# Editing a minibinder against an Eikenella dehydrogenase

The target is a branched-chain amino acid dehydrogenase from Eikenella, or possibly one domain of it. The site is a patch of loops, helices and strands, which a 70-residue minibinder meets with its third and fourth helices.

Target sequence: MSKIVSKSEIAKKFHNGMKIMVGGFANTGCPERLVDIIVEHGFNNLEVISNDAGDPGITIGKIFDNQQVAISHHSHIGMNPPVSDLVHSGKLKLTLYPQGTLAEKIRAGGAGLGGVLTKSGLGTIAEEGRKVMEVDGEKYIFEPPFRAEIALIRAHKADKLGNLVYKGAARNFNAAMATAADLVIVQADEIVEVGELDPEAIITPGVYVDMILSNEEA

Starting binder sequence: MMELVMEFINMSEEEVREIFEKMDNDTLEEIEIEVIYLIMRIDELGLSEEEKDRLYYIEFVVNKVLFYRY

Folding the sequences together gives this model.
């Protein structure tokens, strides 16, 4: 069965106020064509989990430019300083996490775990507002898991069953996010026939993937 | 910890990149935590616009350097 769909079919799955994960690290491995659907249809009041807020005017940065995001979670915003103005004006509620912590929260959400216990940030200001737990005499910061309604993922190749391979650094958060959402939508650089992917190279099994954006649209 | 980030705020971009690329992961993670705290409170710090730009750059670079090490 083919999972390949149009932009309009994907847009029907979106709604204002949705909680989404968006893959990518900086501008690498970002599913920009999927983000553009959000931009073009004007979905607002979004809650977003991604490594960063991109740059102004490109990739994920566009939904911040448009003030479409109400709540966001990132490991940094350093490429998009205007996001700080949104926070200061009360238009965006931002939470920042160490990158490793953000990645582990997503992985735990994908694994059905109740969260992670980390020593990262223990004894520092990072403890503020966090639960500290003790296990066998050792203290940890407790980090709840992340899941989302929808994950927007970029893959190097997808077959028609939804099996995904990634390329180099573009794998980044995409693979973990594909496990951590109720609906997983993929932008693949190339869509291939079933059987054309090396089984040993498949990182995301097709059972996780619900929709693949057709490459026949701009 | 605040002391670490403030040592870099007046350095050139090239100097910061070179120094961070030579640091161990534990030190970089300490910088990461510190700069996150500072960014979340950036308007409370009394920083000039130039200093704010430098802080955003430090946040980006430490994040990027750590990414390629993991």
């Amino acid at each position: 069965m083919s999972k390949i769909v149009s932009k309009s079919e994907i847009a029907k799955k979106f709604h204002n106020g949705m909680k989404i994960m968006v893959g990518g690290f900086a501008n690498t491995g970002c599913p920009e064509r999927l983000v553009d659907i959000i931009v073009e249809h004007g979905f607002n009041n979004l809650e977003v989990i991604s490594n960063d807020a991109g740059d102004p005017g490109i990739t994920i940065g566009k939904i911040f430019d448009n003030q479409q995001v109400a709540i966001s979670h990132h490991s940094h915003i350093g490429m998009n300083p205007p996001v700080s103005d949104l926070v200061h004006s009360g238009k965006l509620k931002l939470t920042l996490y160490p990158q490793g912590t953000l990645a582990e929260k997503i992985r735990a959400g994908g694994a059905g775990l109740g969260g992670v216990l980390t020593k990262s940030g223990l004894g520092t200001i990072a403890e503020e507002g966090r639960k500290v737990m003790e296990v066998d005499g050792e203290k940890y910061i407790f980090e709840p898991p992340f899941r989302a309604e929808i994950a927007l993922i970029r893959a190097h190749k997808a077959d028609k069953l939804g099996n995904l391979v990634y390329k180099g650094a573009a794998r980044n958060f995409n693979a973990a996010m594909a496990t951590a959402a109720d609906l997983v939508i993929v932008q693949a650089d190339e869509i291939v026939e079933v059987g054309e992917l090396d089984p040993e190279a498949i990182i995301t099994p097709g059972v996780y993937v619900d929709m693949i954006l057709s490459n026949e649209e701009a | 910890m605040m002391e670490l980030v403030m040592e870099f705020i007046n350095m050139s971009e090239e100097e910061v990149r070179e120094i961070f690329e030579k640091m161990d992961n534990d030190t970089l993670e300490e910088i990461e935590i510190e700069v996150i705290y500072l960014i979340m409170r950036i308007d409370e710090l009394g920083l000039s616009e130039e200093e704010k730009d430098r802080l955003y750059y430090i946040e980006f670079v430490v994040n990027k350097v750590l990414f390629y090490r993991y």

All structures here are computed models, and all binding outcomes are predictions drawn from them rather than measurements. Each mutant carries an edit to the binder and is compared with the working design, the best version so far.

## I33→T

Would ordering I33→T give me a better binder than I have now? No, it is predicted to be worse. In helix 3, I33 grazes target P98, S120, G121, T124 and A126. The smaller, more polar threonine misses S120 and G121, suggesting that even light contact matters here.

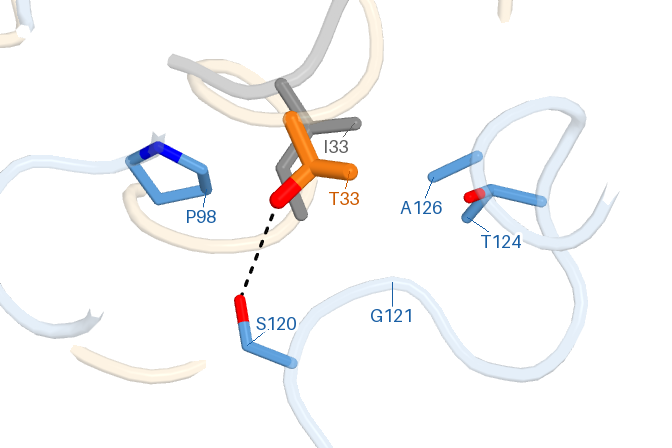
I33→T, with the old side chain gray, the new one orange, and target P98, S120, G121, T124 and A126 blue. These views use one predicted model apiece and draw its polar contacts as dashes; the description keeps to bonds found in a majority of the models.

## F67→Y

Does F67→Y hurt binding? Yes, it hurts predicted binding. In helix 4, F67 rests against target F25, Q99 and N172. Tyrosine loses N172 and the binder shifts, gaining contacts near target G121 while giving up others at I77, H88 and L94. The added hydroxyl probably fits poorly.

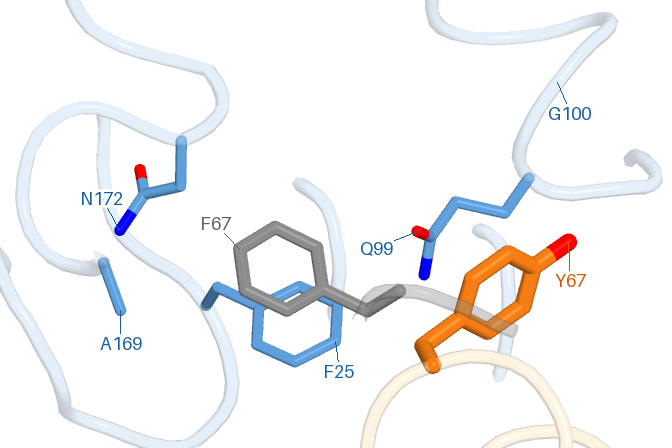
F67→Y beside target F25, Q99 and N172.

## N63→H

Is binding impaired by N63→H? Yes, severely, according to the prediction. N63, in helix 4, hydrogen-bonds to target N51, S75 and Q99. Histidine lies against target S75, H76 and Q99 but makes none of those bonds, and binder K64 leaves target F25. The ring seems unable to reproduce the compact amide's bonding geometry.

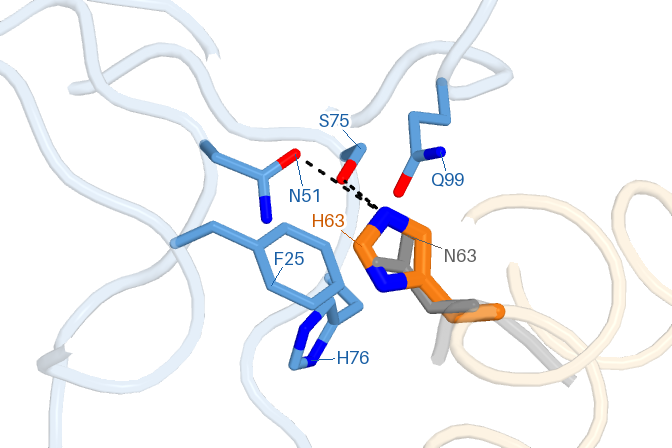
N63→H among target N51, S75, H76 and Q99.

## F67→M

Would F67→M give me a better binder? No, the model predicts a worse one. Methionine still reaches target F25, Q99 and N172, so the contacts alone do not explain the loss. A flexible chain may fill this space less well than a rigid ring.

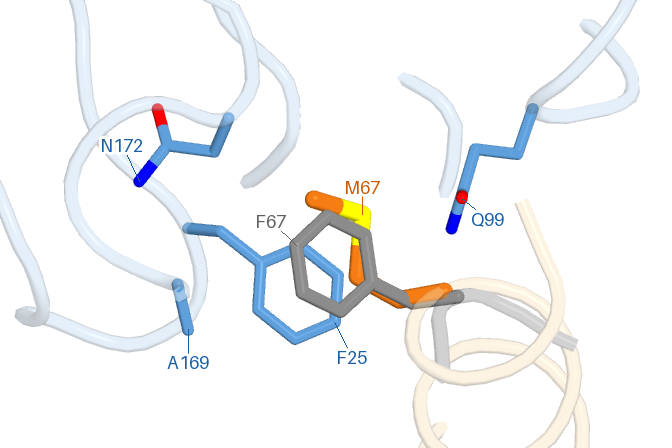
F67→M beside target F25, Q99 and N172.

## F67→V

Does F67→V hurt binding? Yes, predicted binding suffers greatly. The mutant cannot be placed reliably on the target, so its contacts are unknown. Valine is plausibly too short to replace the ring against target F25, Q99 and N172.

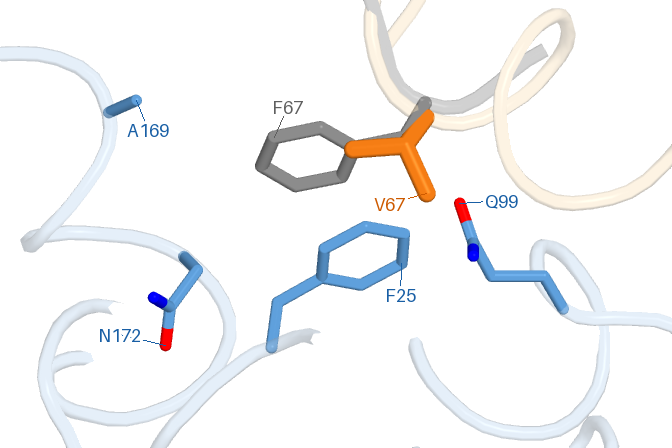
F67→V with target F25, Q99 and N172.

## F60→Y

Is binding impaired by F60→Y? No, it is predicted to be preserved. Either ring on helix 4 covers target H76, G78 and M79. The hydroxyl appears to be tolerated without adding anything, and F60 stays.

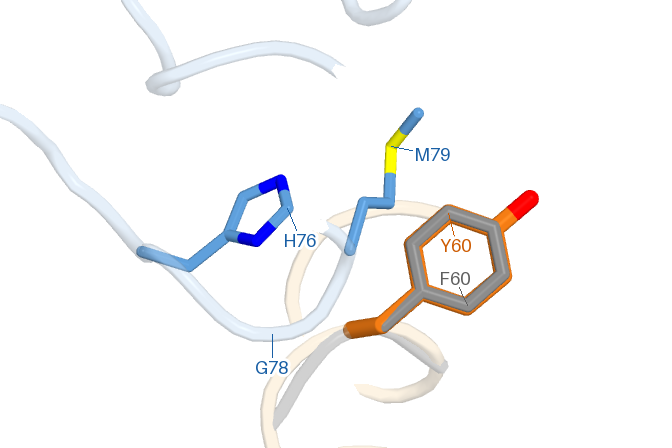
F60→Y beside target H76, G78 and M79.

## I36→V

Would ordering I36→V get me a better binder? No, a far worse one is expected. Valine keeps this helix 3 position's contacts with target L96, Y97 and P98, and binder I33 settles onto P98. However, binder I39, M40 and D43 lose their packing against target I77, L94 and H88, respectively. Removing a single carbon may change how the helix sits.

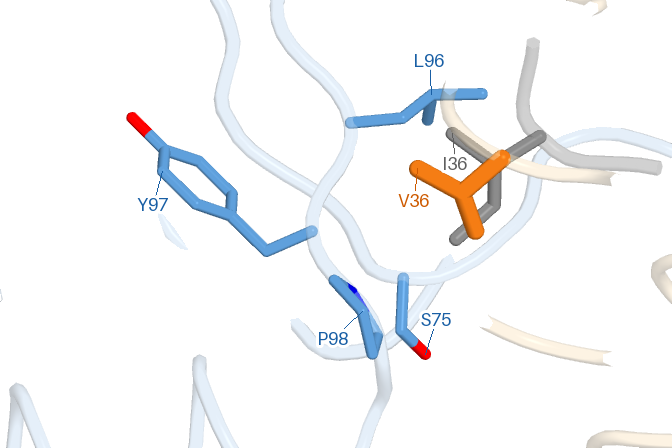
I36→V beside target L96, Y97 and P98.

## D43→Y

Does D43→Y hurt binding? No, it is predicted to help. D43, in helix 3, touches and hydrogen-bonds to target H88. Tyrosine bonds to target D85 instead and lies against both residues. The gain may come from broader packing and from removing a negative charge near the acidic D85. The working design now carries Y43.

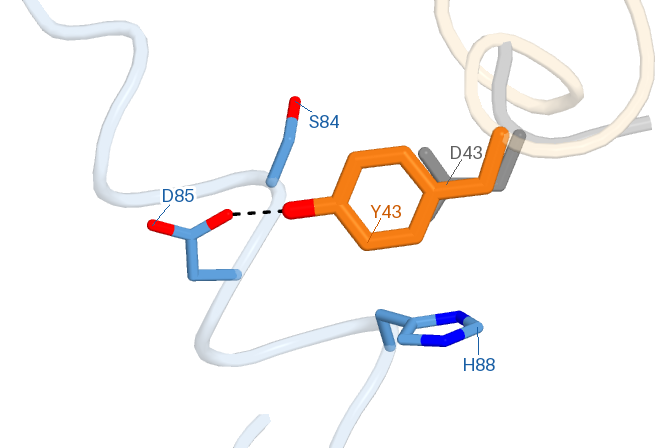
D43→Y near target S84, D85 and H88.

## Y37→F

Is binding impaired by Y37→F? No, modelled binding holds steady. Both rings lean from helix 3 onto target I125, which suggests that the hydroxyl is dispensable. The working design keeps Y37.

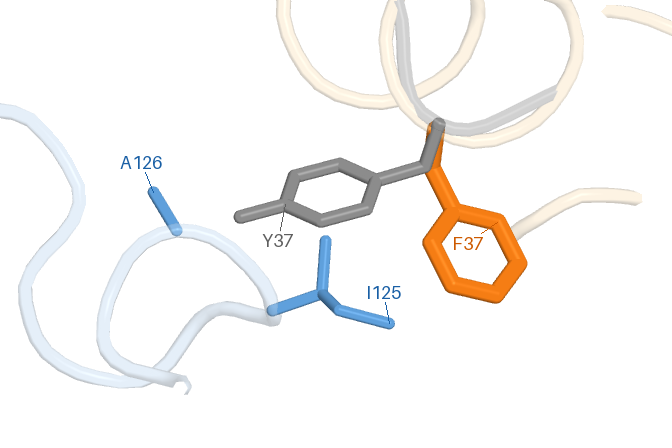
Y37→F near target I125 and A126.

## M40→L

Would M40→L give me a better binder? No, an equivalent one is predicted. Like methionine, leucine on helix 3 meets the target's strand residues L94 and L96. Either nonpolar chain seems to suit this oily patch, and M40 stays.

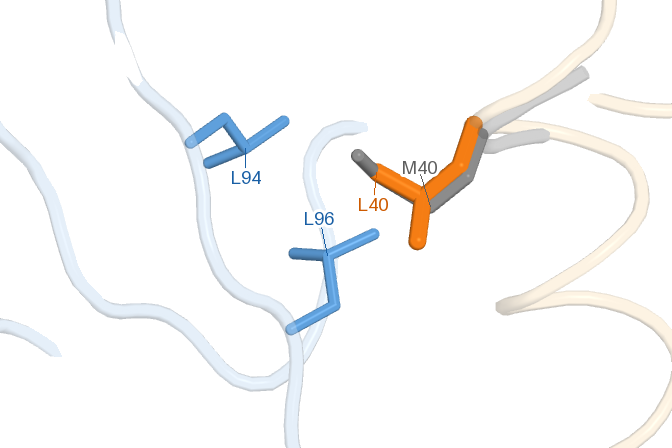
M40→L beside target L94 and L96.

## E59→N

Does E59→N hurt binding? No, predicted binding improves. E59, in helix 4, touches target H76 and hydrogen-bonds to the backbone of target I77 and G78. Asparagine retains all of this and also nestles against G78. A shorter, neutral side chain may fit the loop more closely and cost less to bury. N59 joins Y43 in the working design.

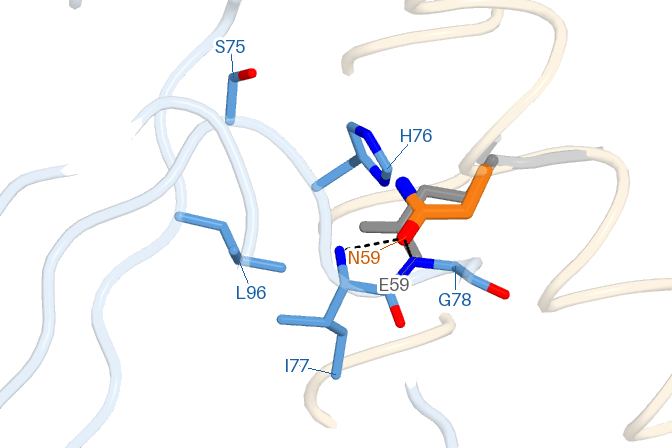
E59→N beside target H76, I77 and G78.

## E34→F

Is binding impaired by E34→F? No, it is preserved in the model. Neither residue at this helix 3 position makes lasting contact with the target. The backbone of binder F67 gains a hydrogen bond to target Q99 without evident benefit, and E34 stays.

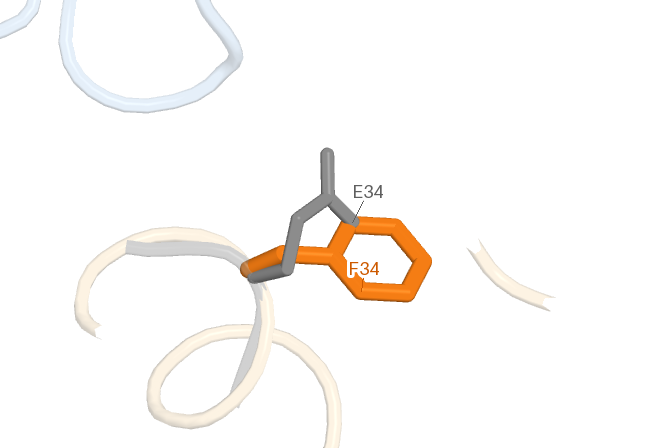
E34→F, with no target residue close enough to draw.

## F67→Y revisited

Would F67→Y give me a better binder on the current working design? No, the prediction is far worse. Tyrosine again loses target N172, and the binder shifts. New contacts form elsewhere, but binder I33, I39 and Y43 part from target A126, I77 and S84, respectively. The hydroxyl still appears hard to accommodate.

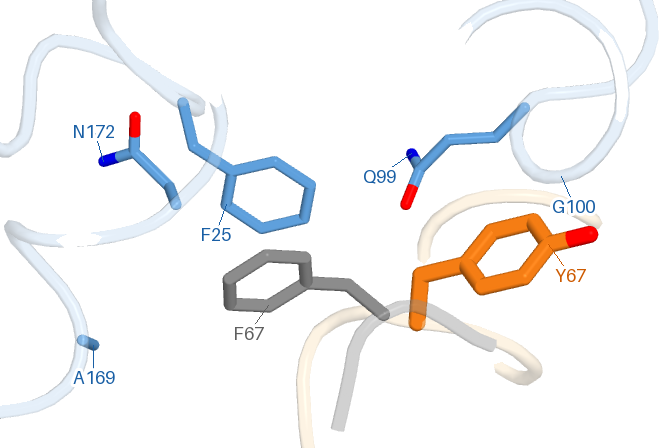
F67→Y among target F25, Q99, A169 and N172.

## I39→V

Does I39→V hurt binding? No, predicted binding is essentially unchanged. From helix 3, isoleucine reaches target I77 and L96, while valine reaches only I77. The lost contact may matter little because binder I36 and M40 also cover target L96. I39 is retained.

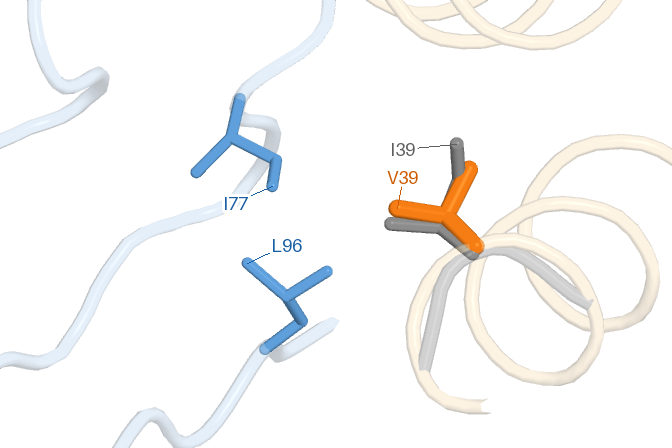
I39→V near target I77 and L96.

## E32→K

Is binding impaired by E32→K? Yes, it is predicted to be greatly impaired. E32, in helix 3, lies against target P98 and hydrogen-bonds to the backbone of target Q99. The mutant yields no trustworthy arrangement to inspect. Lysine reverses the charge and cannot accept a hydrogen bond as glutamate does, which may explain the loss.

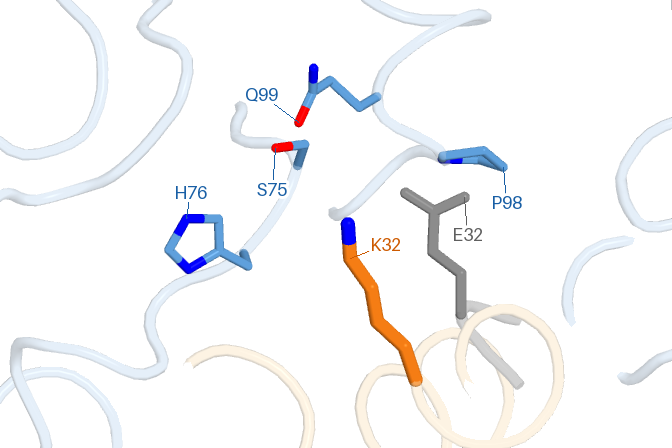
E32→K with target P98 and Q99.

## F67→H

Would ordering F67→H get me a better binder? No, a much worse one is expected. Histidine keeps target Q99 but loses F25 and N172. The binder moves, gaining contacts at target G121, A126 and R130 and shedding others at I77, S84 and L94. A smaller, polar ring seems a poor substitute for phenylalanine.

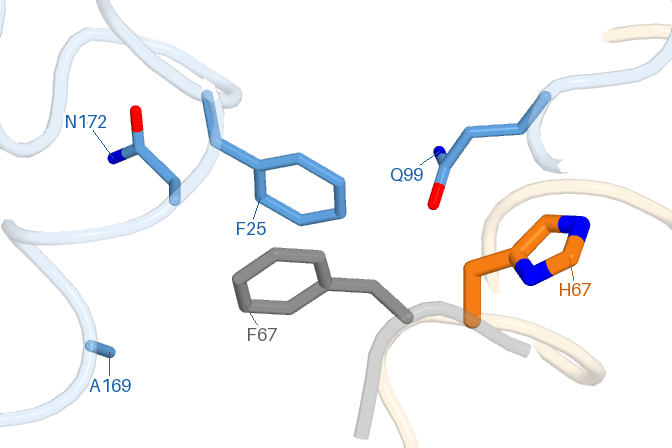
F67→H with target F25, Q99 and N172.

## E32→D

Does E32→D hurt binding? Yes, it hurts in the model. Aspartate keeps the bond to the target Q99 backbone but no longer rests on target P98, and the backbone of binder N63 loses its own bond to Q99. Glutamate's length appears to matter along with its acidic tip.

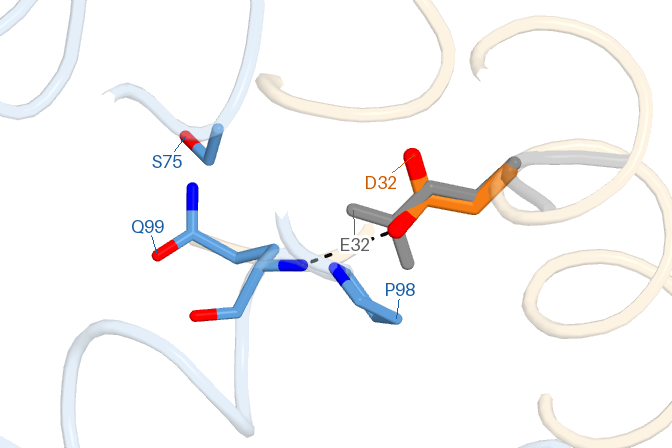
E32→D near target S75, P98 and Q99.

## N59→W

Is binding impaired by N59→W? Yes, predicted binding falls sharply. Tryptophan touches more of the target and bonds to the backbone of target S75, but gives up the bonds to I77 and G78. Binder I39 loses target I77 and L96, and binder M40 loses target L94. The bulky ring probably crowds out helix 3.

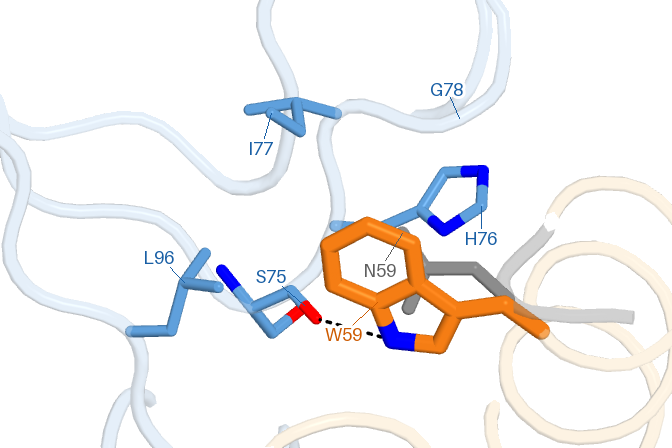
N59→W among target S75, H76, I77, G78 and L96.

## The final design and what this target wants

The best design overall is D43→Y/E59→N. It is predicted to bind far better than the start, and its interface is modelled with confidence.

Final binder sequence: MMELVMEFINMSEEEVREIFEKMDNDTLEEIEIEVIYLIMRIYELGLSEEEKDRLYYINFVVNKVLFYRY

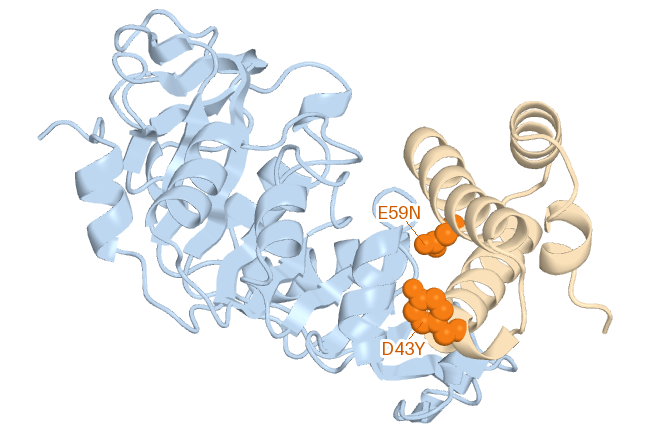
The whole final complex, with the target pale blue, the binder pale orange and the D43→Y/E59→N side chains as orange spheres.

On binder helix 4, the predictions favor compact amides facing the target's loops: N59 for the backbone of target I77 and G78, and N63 for target N51, S75 and Q99. At binder position 67, they favor phenylalanine's nonpolar ring against target F25, Q99 and N172 over tyrosine, methionine, valine or histidine.

On helix 3, they favor glutamate at 32 to reach target P98 and Q99, isoleucine at 36 over target L96 to P98, and tyrosine at 43 beside target D85 and H88. Binder positions 37, 39, 40 and 60 tolerate the conservative edits tried, and position 34 accepts even phenylalanine.

The predictions argue against bulky rings in place of the binder's N59 and N63, shorter side chains at 32, 33 and 36, and a positive charge at 32.